# Mutating a nanobody against a Thermodesulfobacteriota tail assembly chaperone

Target, a tail assembly chaperone from Thermodesulfobacteriota: MSQRKFRRAQQKSGKPQSQPQPSPSTTHQPSVQALVWYKEEHWLTLKEMFVDGDMLPASFDDWLTRAEKMKKDAEAAGDAVIKVFIDPETFPGWCESKGLPMDSEARSQLAIEVAQAQSFSV

Starting nanobody: EVQLVESGGGVVQPGGSLRLSCAASGFTVSKRVMYWYRQAAGIERELIASISSRGVIFYVDSVKGRFTISRDNSENTMYLQMNSLRAEDTGLYYCATLERAFFDSEKVWGQGTLVTVSS

Here is the predicted structure of the unmutated complex.
Amino acid sequence: MSQRKFRRAQQKSGKPQSQPQPSPSTTHQPSVQALVWYKEEHWLTLKEMFVDGDMLPASFDDWLTRAEKMKKDAEAAGDAVIKVFIDPETFPGWCESKGLPMDSEARSQLAIEVAQAQSFSV
Amino acid sequence: EVQLVESGGGVVQPGGSLRLSCAASGFTVSKRVMYWYRQAAGIERELIASISSRGVIFYVDSVKGRFTISRDNSENTMYLQMNSLRAEDTGLYYCATLERAFFDSEKVWGQGTLVTVSS
Repeated sequence: MSQRKFRRAQQKSGKPQSQPQPSPSTTHQPSVQALVWYKEEHWLTLKEMFVDGDMLPASFDDWLTRAEKMKKDAEAAGDAVIKVFIDPETFPGWCESKGLPMDSEARSQLAIEVAQAQSFSV
Repeated sequence: EVQLVESGGGVVQPGGSLRLSCAASGFTVSKRVMYWYRQAAGIERELIASISSRGVIFYVDSVKGRFTISRDNSENTMYLQMNSLRAEDTGLYYCATLERAFFDSEKVWGQGTLVTVSS
């Protein structure tokens, strides 16, 4: 009975991804987080460009303070962080090609795509 | 509390017109981006139009030239004028706005209003 029942039980579901949510325990596994980022020189241009720009913090410095805290918290939890900079020269064209407005969901989708491409671009 | 209530749906023949309303409470319609989505049976909700707080309007290609988004600040209401309706426009129509836009924006939805385009 070398491990057949034990290994079969561990392989029956493949991954615990079918479970609802992982417990907030010491078993946090490292992951890669893609965070939307901005350069200061782009801030005002991007805020005017975004359909939801008025929902962002009024100043770049206020935004940056919160963004750096989020990045530090993710790193302290063991995650790697990829900053995905929104480029005002290319973001409108990317949104047009996807049929999306320039809003928070479009920015998040771009960040995920960039992070995925970095994972597969060898 | 932010609430949205859609109305104006109904049954219409192809080529017909409808005007949908999205009555807002808990915020001023001119102060937030607002969206129209639709959902056909068995399909995920799809964005069809948006209007920013500054009045910048977006339409997906499938509705450009046929649908017009607008708002009336005195009624605190957004509208969707739908002309030249097609069978594929059949679905449940929702309006939405954003509650948080920093890193993780959540949409607040209305209950939907049904549009049926049939001959």

All structures and binding outcomes here came from calculation, and none was measured. Residues are numbered sequentially along each chain, not by an antibody scheme.

## The site

The site combined hydrophobic and acidic surfaces. From the binder's CDR3, Phe102 lay against target Pro57, Trp63 and Arg66, and Phe103 against the helical target residues Arg66, Ala67 and Met70. Binder Val33, Ser52 and Leu98 covered the target loop at Val51 and Asp52, while binder Ser53 hydrogen-bonded to target Asp54.

Binder Leu47 and Phe58 rested on the target stretch from Gly99 to Pro101. Nearby, binder Tyr35 hydrogen-bonded to target Asp103, and binder Lys107 formed a salt bridge with target Glu105.

Each nanobody mutant was made from, and compared with, the parent sequence, meaning the best design up to that point.

## Phe102Ile and Phe103Met

Phe102Ile with Phe103Met left predicted affinity about unchanged. Ile102 kept target Arg66, adding a backbone hydrogen bond, but lost Pro57 and Trp63. Met103 retained the old ring's partners and also reached target Trp63. Aliphatic side chains apparently could substitute for the rings in this setting, though the pair was not carried forward.

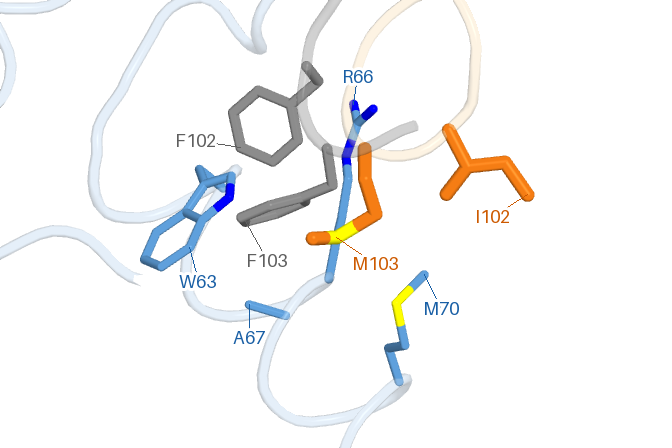
Phe102Ile and Phe103Met beside target Trp63, Arg66, Ala67 and Met70, with old side chains gray, new ones orange and target residues blue. These views use one predicted model apiece and draw its polar contacts as dashes; only those that persist from model to model count as bonds in the text.

## Ser52Thr and Ser105Thr

With Ser52Thr and Ser105Thr, predicted affinity rose sharply. In CDR2, Thr52 touched target Val51 as serine had. In CDR3, Ser105 had only grazed target Ser104, whereas Thr105 hydrogen-bonded to target Asp52 and Ser104 and packed against Asp52 and Met55. The pose shifted, and binder Phe102 now lay on target Arg66, Lys69 and Met70.

Threonine keeps the hydroxyl and adds a methyl group, which plausibly suited this partly polar, partly hydrophobic spot, although neither mutation was tested alone. Both entered the parent sequence.

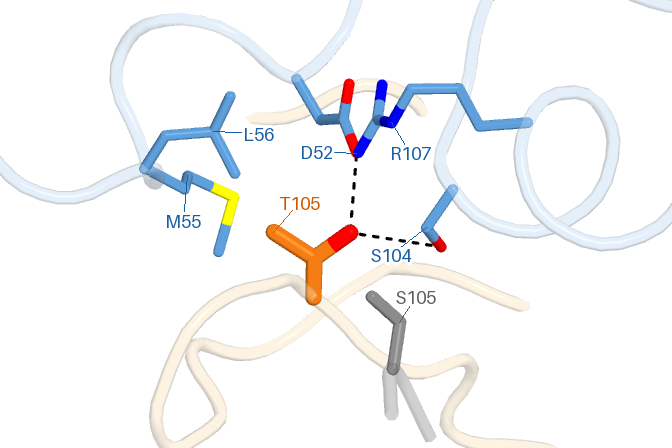
Ser105Thr among target Asp52, Met55, Leu56, Ser104 and Arg107.

## Arg100Pro and Phe103Gln

The calculation strongly disfavored Arg100Pro with Phe103Gln. In the parent sequence, CDR3 Arg100 hydrogen-bonded to the backbone of target Asp54 and Met55, and Phe103 contacted target Trp63, Arg66 and Met70. The mutant could not be placed reliably. Proline cannot donate hydrogen bonds and restricts the loop, while glutamine is polar, so either could have been responsible.

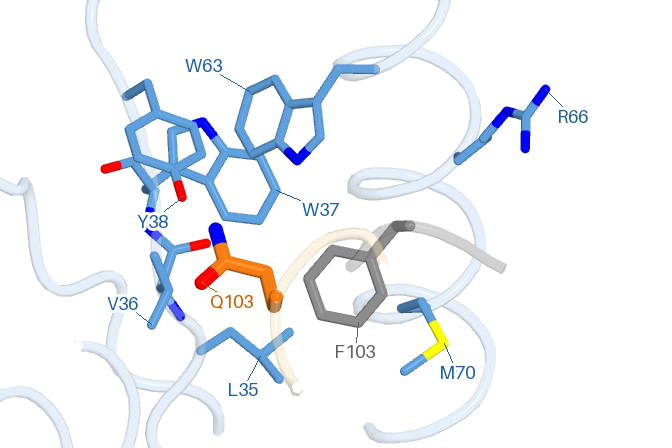
Phe103Gln overlaid on the parent pose, near target Trp63, Arg66 and Met70.

## Asp104Phe and Glu106Leu

Asp104Phe with Glu106Leu gave a much poorer predicted binder. In CDR3, Asp104 had formed a salt bridge with target Arg107, despite lying near the like-charged target Asp52, and Glu106 had only brushed target Ser104. No dependable pose emerged. Replacing the charge pair with a bulky ring was a plausible cause, but the mutations were not separated.

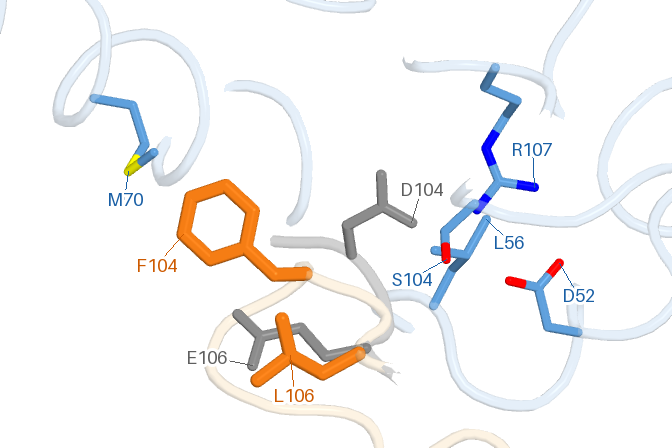
Asp104Phe and Glu106Leu overlaid on the parent pose, near target Asp52, Ser104 and Arg107.

## Phe58Leu and Asp104Asn

Predicted affinity fell steeply with Phe58Leu and Asp104Asn. In CDR2, Leu58 lost the ring's faint contact with target Gly99. Asn104 hydrogen-bonded to target Ser108 in place of the salt bridge to Arg107. The pose shifted, and binder Tyr37 lost its hydrogen bond to target Glu105. Because asparagine resembles aspartate in size, the result suggested a role for the charge, without excluding one for position 58.

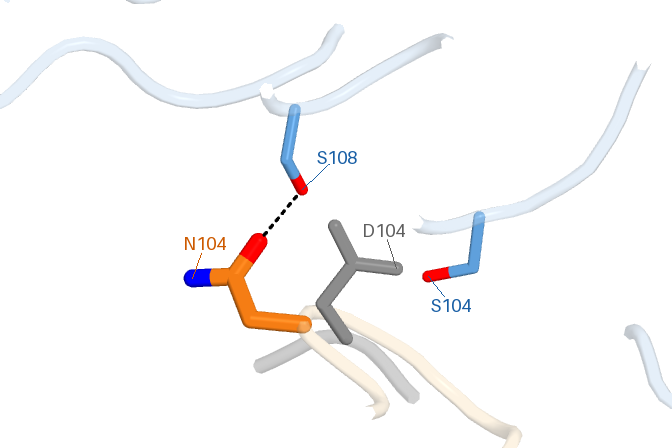
Asp104Asn beside target Ser104 and Ser108.

## Asp104Asn and Thr105Phe

The mutant carrying Asp104Asn and Thr105Phe was predicted to bind far worse. It lacked both the charge that had paired with target Arg107 and the hydroxyl that had bonded to target Asp52 and Ser104. Phenylalanine may also have been too large, but the complex was too uncertain to show this.

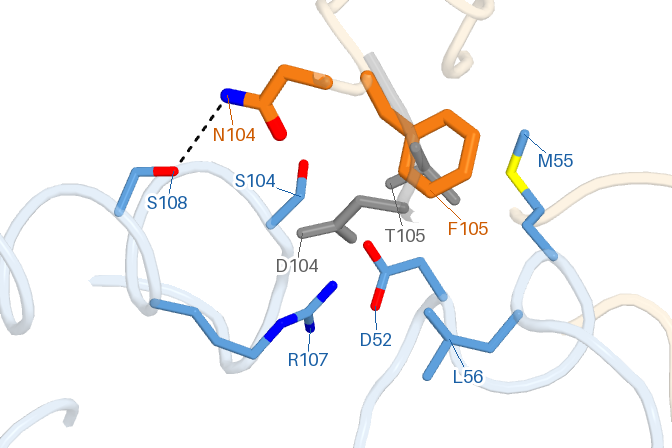
Asp104Asn and Thr105Phe with target Asp52, Met55, Ser104 and Arg107.

## Phe103Gln

Phe103Gln alone decreased predicted affinity greatly. Glutamine kept target Met70 and found hydrogen bonds to the target's Val36 backbone and Ser108, but gave up Trp63 and Arg66 as the pose shifted. New polar contacts apparently could not repay the lost hydrophobic packing, a reading consistent with the earlier tolerance of methionine.

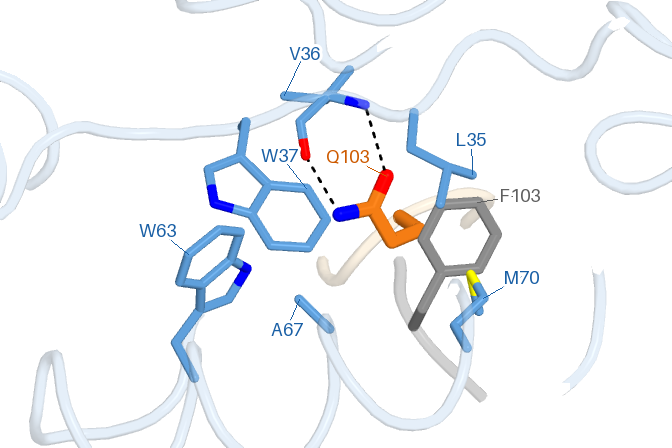
Phe103Gln near target Val36, Trp63, Ala67 and Met70.

## Phe102Leu

Phe102Leu was disfavored by the calculation. Leucine preserved the backbone hydrogen bond to target Arg66 but lost the ring's packing against Arg66, Lys69 and Met70. Binder Phe103 also slipped away from target Trp63. Arginine and lysine offer long hydrocarbon stems, which a broad ring probably covered better than leucine could.

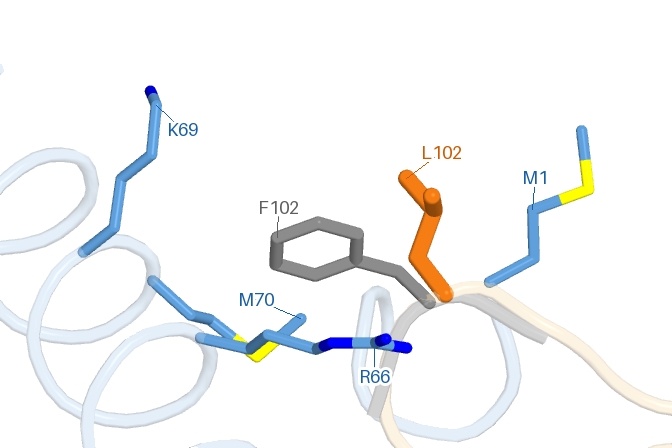
Phe102Leu beside target Arg66, Lys69 and Met70.

## Phe102Gln

Phe102Gln produced a far poorer predicted binder. Glutamine merely grazed target Arg66, losing both the packing and the backbone hydrogen bond. In the shifted pose, binder Arg54 gained a salt bridge with target Asp54, which did not compensate. A polar side chain seemed to suit this surface even less than leucine.

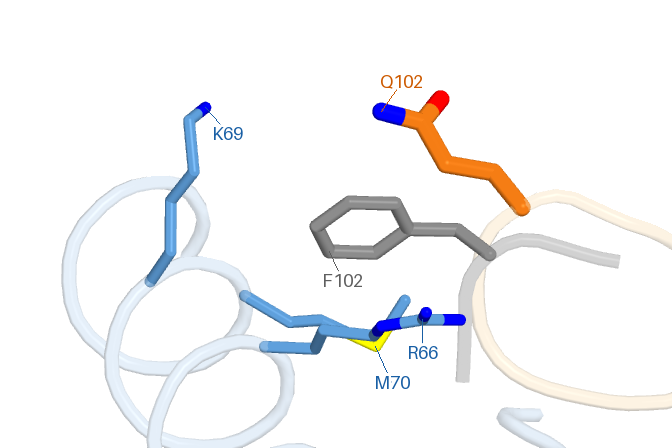
Phe102Gln beside target Arg66, Lys69 and Met70.

## Tyr35Asn and Arg100Ile

Tyr35Asn with Arg100Ile lowered predicted affinity sharply. No reliable pose was found, leaving only the old contacts as evidence. In CDR1, asparagine may have been too short to reach target Asp103 as tyrosine had. Isoleucine's side chain could not reproduce arginine's hydrogen bonds to the target backbone at Asp54 and Met55. Either loss might have sufficed.

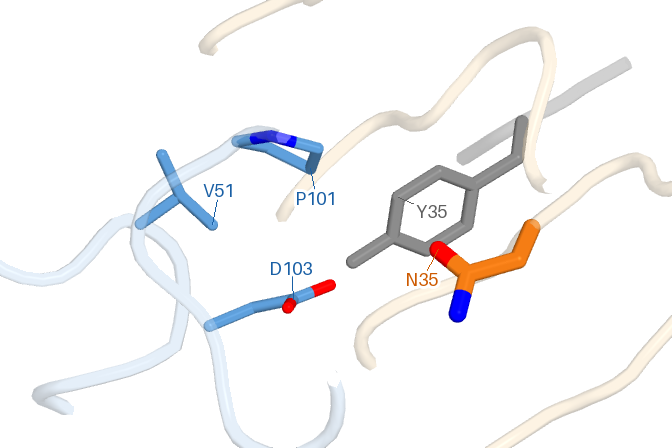
Tyr35Asn with target Val51, Pro101 and Asp103.

## Arg100Val and Thr105Asn

Arg100Val with Thr105Asn was strongly disfavored by the calculation, and its placement was uncertain. Valine, like proline and isoleucine, lacks the donors that arginine had offered the target backbone. Asparagine is polar but differs in shape from threonine, and may have fitted poorly between target Asp52, Met55 and Ser104. Their separate effects remained unknown.

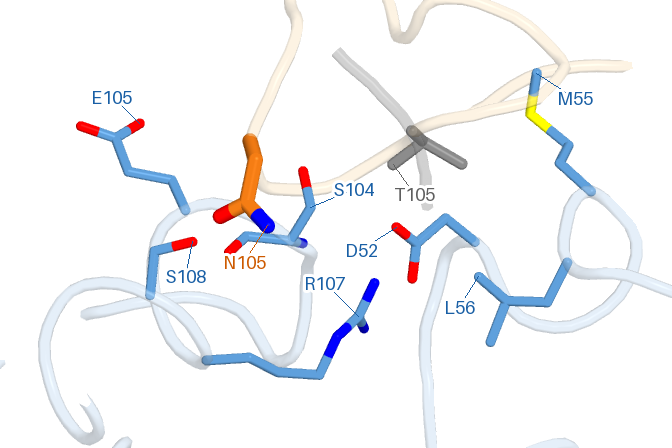
Thr105Asn overlaid on the parent pose, among target Asp52, Met55, Leu56 and Ser104.

## Thr105Arg and Lys107Gln

With Thr105Arg and Lys107Gln, the nanobody was predicted to bind much worse. CDR3 Lys107 had formed salt bridges with target Asp103 and Glu105, which neutral glutamine cannot do. Arginine might seem a natural partner for target Asp52, but may have overfilled threonine's space. Without a trustworthy pose, both explanations stayed tentative.

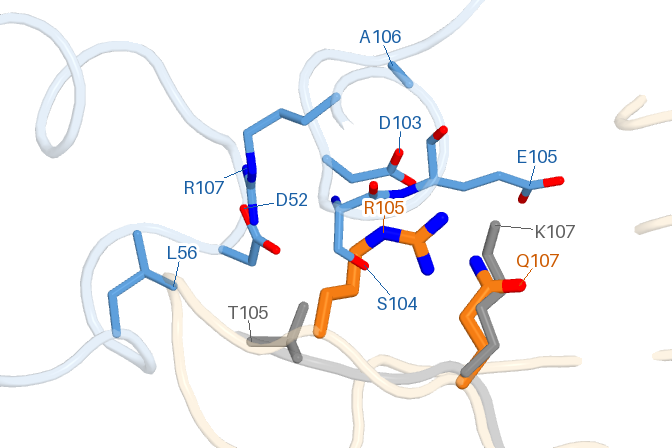
Thr105Arg and Lys107Gln overlaid on the parent pose, near target Asp52, Asp103, Ser104 and Glu105.

## Val33Gln and Phe102His

Predicted affinity decreased greatly with Val33Gln and Phe102His. The nanobody adopted a different pose. In CDR1, Gln33 exchanged valine's contact with target Val51 for packing against Asp52 and a hydrogen bond to Asp103. His102 left target Arg66, Lys69 and Met70 for Pro57 and the Met55 backbone. Both polar replacements found partners, but apparently in an inferior overall arrangement.

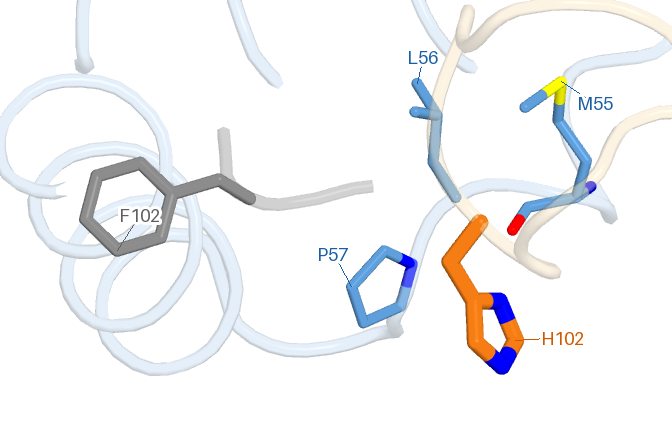
Phe102His with target Met55, Leu56 and Pro57.

## Leu98Ala

Leu98Ala increased predicted affinity greatly. This CDR3 leucine had pressed against target Asp52 and Met55, which alanine scarcely reached. As the pose shifted, binder Arg100 gained a hydrogen bond to the backbone of target Leu56, binder Phe103 gained a backbone hydrogen bond to target Trp63, and binder Val33 regained target Asp52. Binder Thr105 lost its backbone hydrogen bond to target Ser104.

The smaller side chain probably let its neighbors settle more favorably, showing how a contacting residue may still be in the way. Ala98 joined Thr52 and Thr105 in the parent sequence.

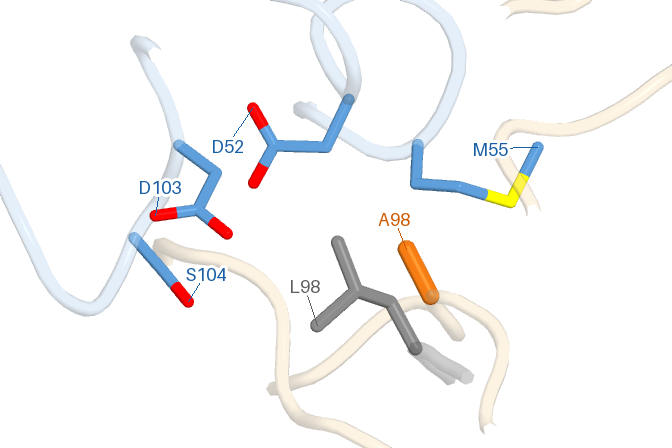
Leu98Ala near target Asp52, Met55, Asp103 and Ser104.

## Val56Arg

Val56Arg made a much poorer predicted binder. Neither side chain at this CDR2 position touched the target consistently. The pose shifted and binder Phe103 lost its backbone hydrogen bond to target Trp63, but the contacts did not explain how the mutation caused so large a fall.

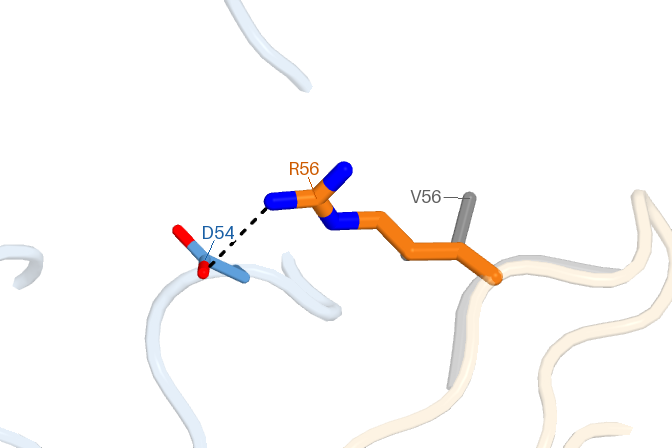
Val56Arg with target Asp54.

## Val56Arg and Phe58His

Val56Arg combined with Phe58His was predicted to bind about as well as the parent sequence. Arg56 now brushed target Glu48, Met49 and Phe50, while His58 lost the light contact with target Gly99. Binder Tyr35 gained packing against target Val51 and Pro101, and binder Ser53 bonded again to target Asp54. Histidine seemed to offset the cost of arginine, but the pair was not kept.

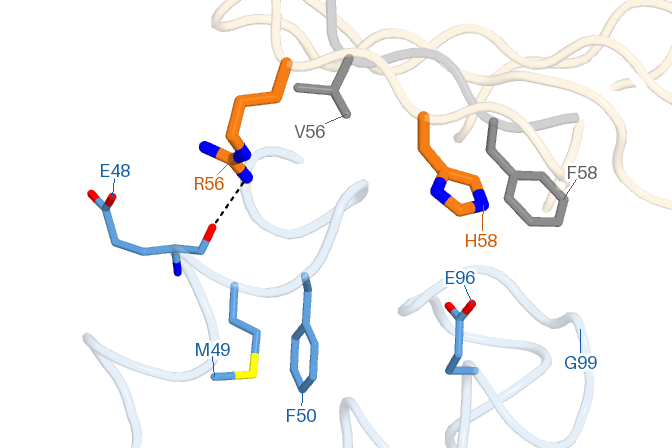
Val56Arg and Phe58His near target Glu48, Met49, Phe50 and Gly99.

## Phe102Asp

Phe102Asp was heavily disfavored by the calculation, and gave no credible pose. Although target Arg66 and Lys69 are positively charged, a short carboxylate apparently could not replace the ring that had covered them and Met70. As with glutamine, the result suggested that nonpolar surface mattered here.

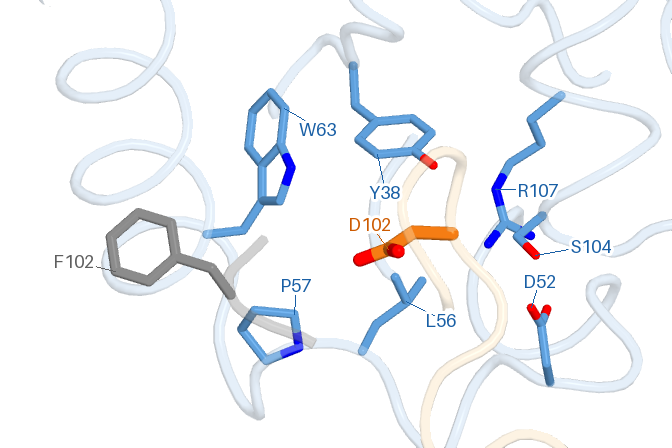
Phe102Asp overlaid on the parent pose, with target Tyr38, Leu56, Pro57 and Trp63.

## The resulting design

The best design carried Ser52Thr, Leu98Ala and Ser105Thr. It was predicted to bind far better than the starting nanobody, and its interface was modelled with confidence.

Final sequence: EVQLVESGGGVVQPGGSLRLSCAASGFTVSKRVMYWYRQAAGIERELIASITSRGVIFYVDSVKGRFTISRDNSENTMYLQMNSLRAEDTGLYYCATAERAFFDTEKVWGQGTLVTVSS

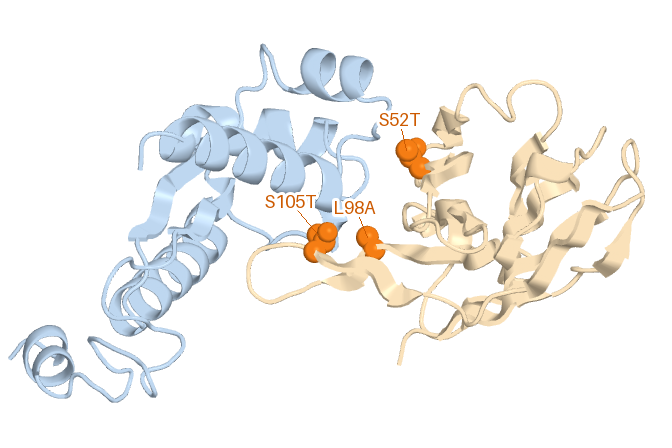
The whole final complex, with the target pale blue, the binder pale orange and the side chains that differ from the start as orange spheres.

## What this target wants from a binder

The predictions favored an interface carried mainly by CDR3. Binder positions 102 and 103 called for large hydrophobic side chains against the target's helical surface from Trp63 to Met70. Phenylalanine was never bettered there, although isoleucine and methionine together matched it in the starting design. At binder position 98, alanine was preferred to leucine. Threonine at 105, introduced together with Thr52, linked target Asp52, Met55 and Ser104.

The favored designs also kept binder Arg100 against the target backbone from Asp54 to Leu56, binder Asp104 opposite target Arg107, and binder Tyr35 and Lys107 at the target's acidic Asp103 and Glu105 patch. These were changed only in double mutants, so their individual importance was less certain.

The calculations argued against polar or charged replacements at binder positions 102 and 103 and, more tentatively, against larger residues at 105 or removing the charges at 100, 104 and 107. Arginine at 56 was tolerated only alongside histidine at 58.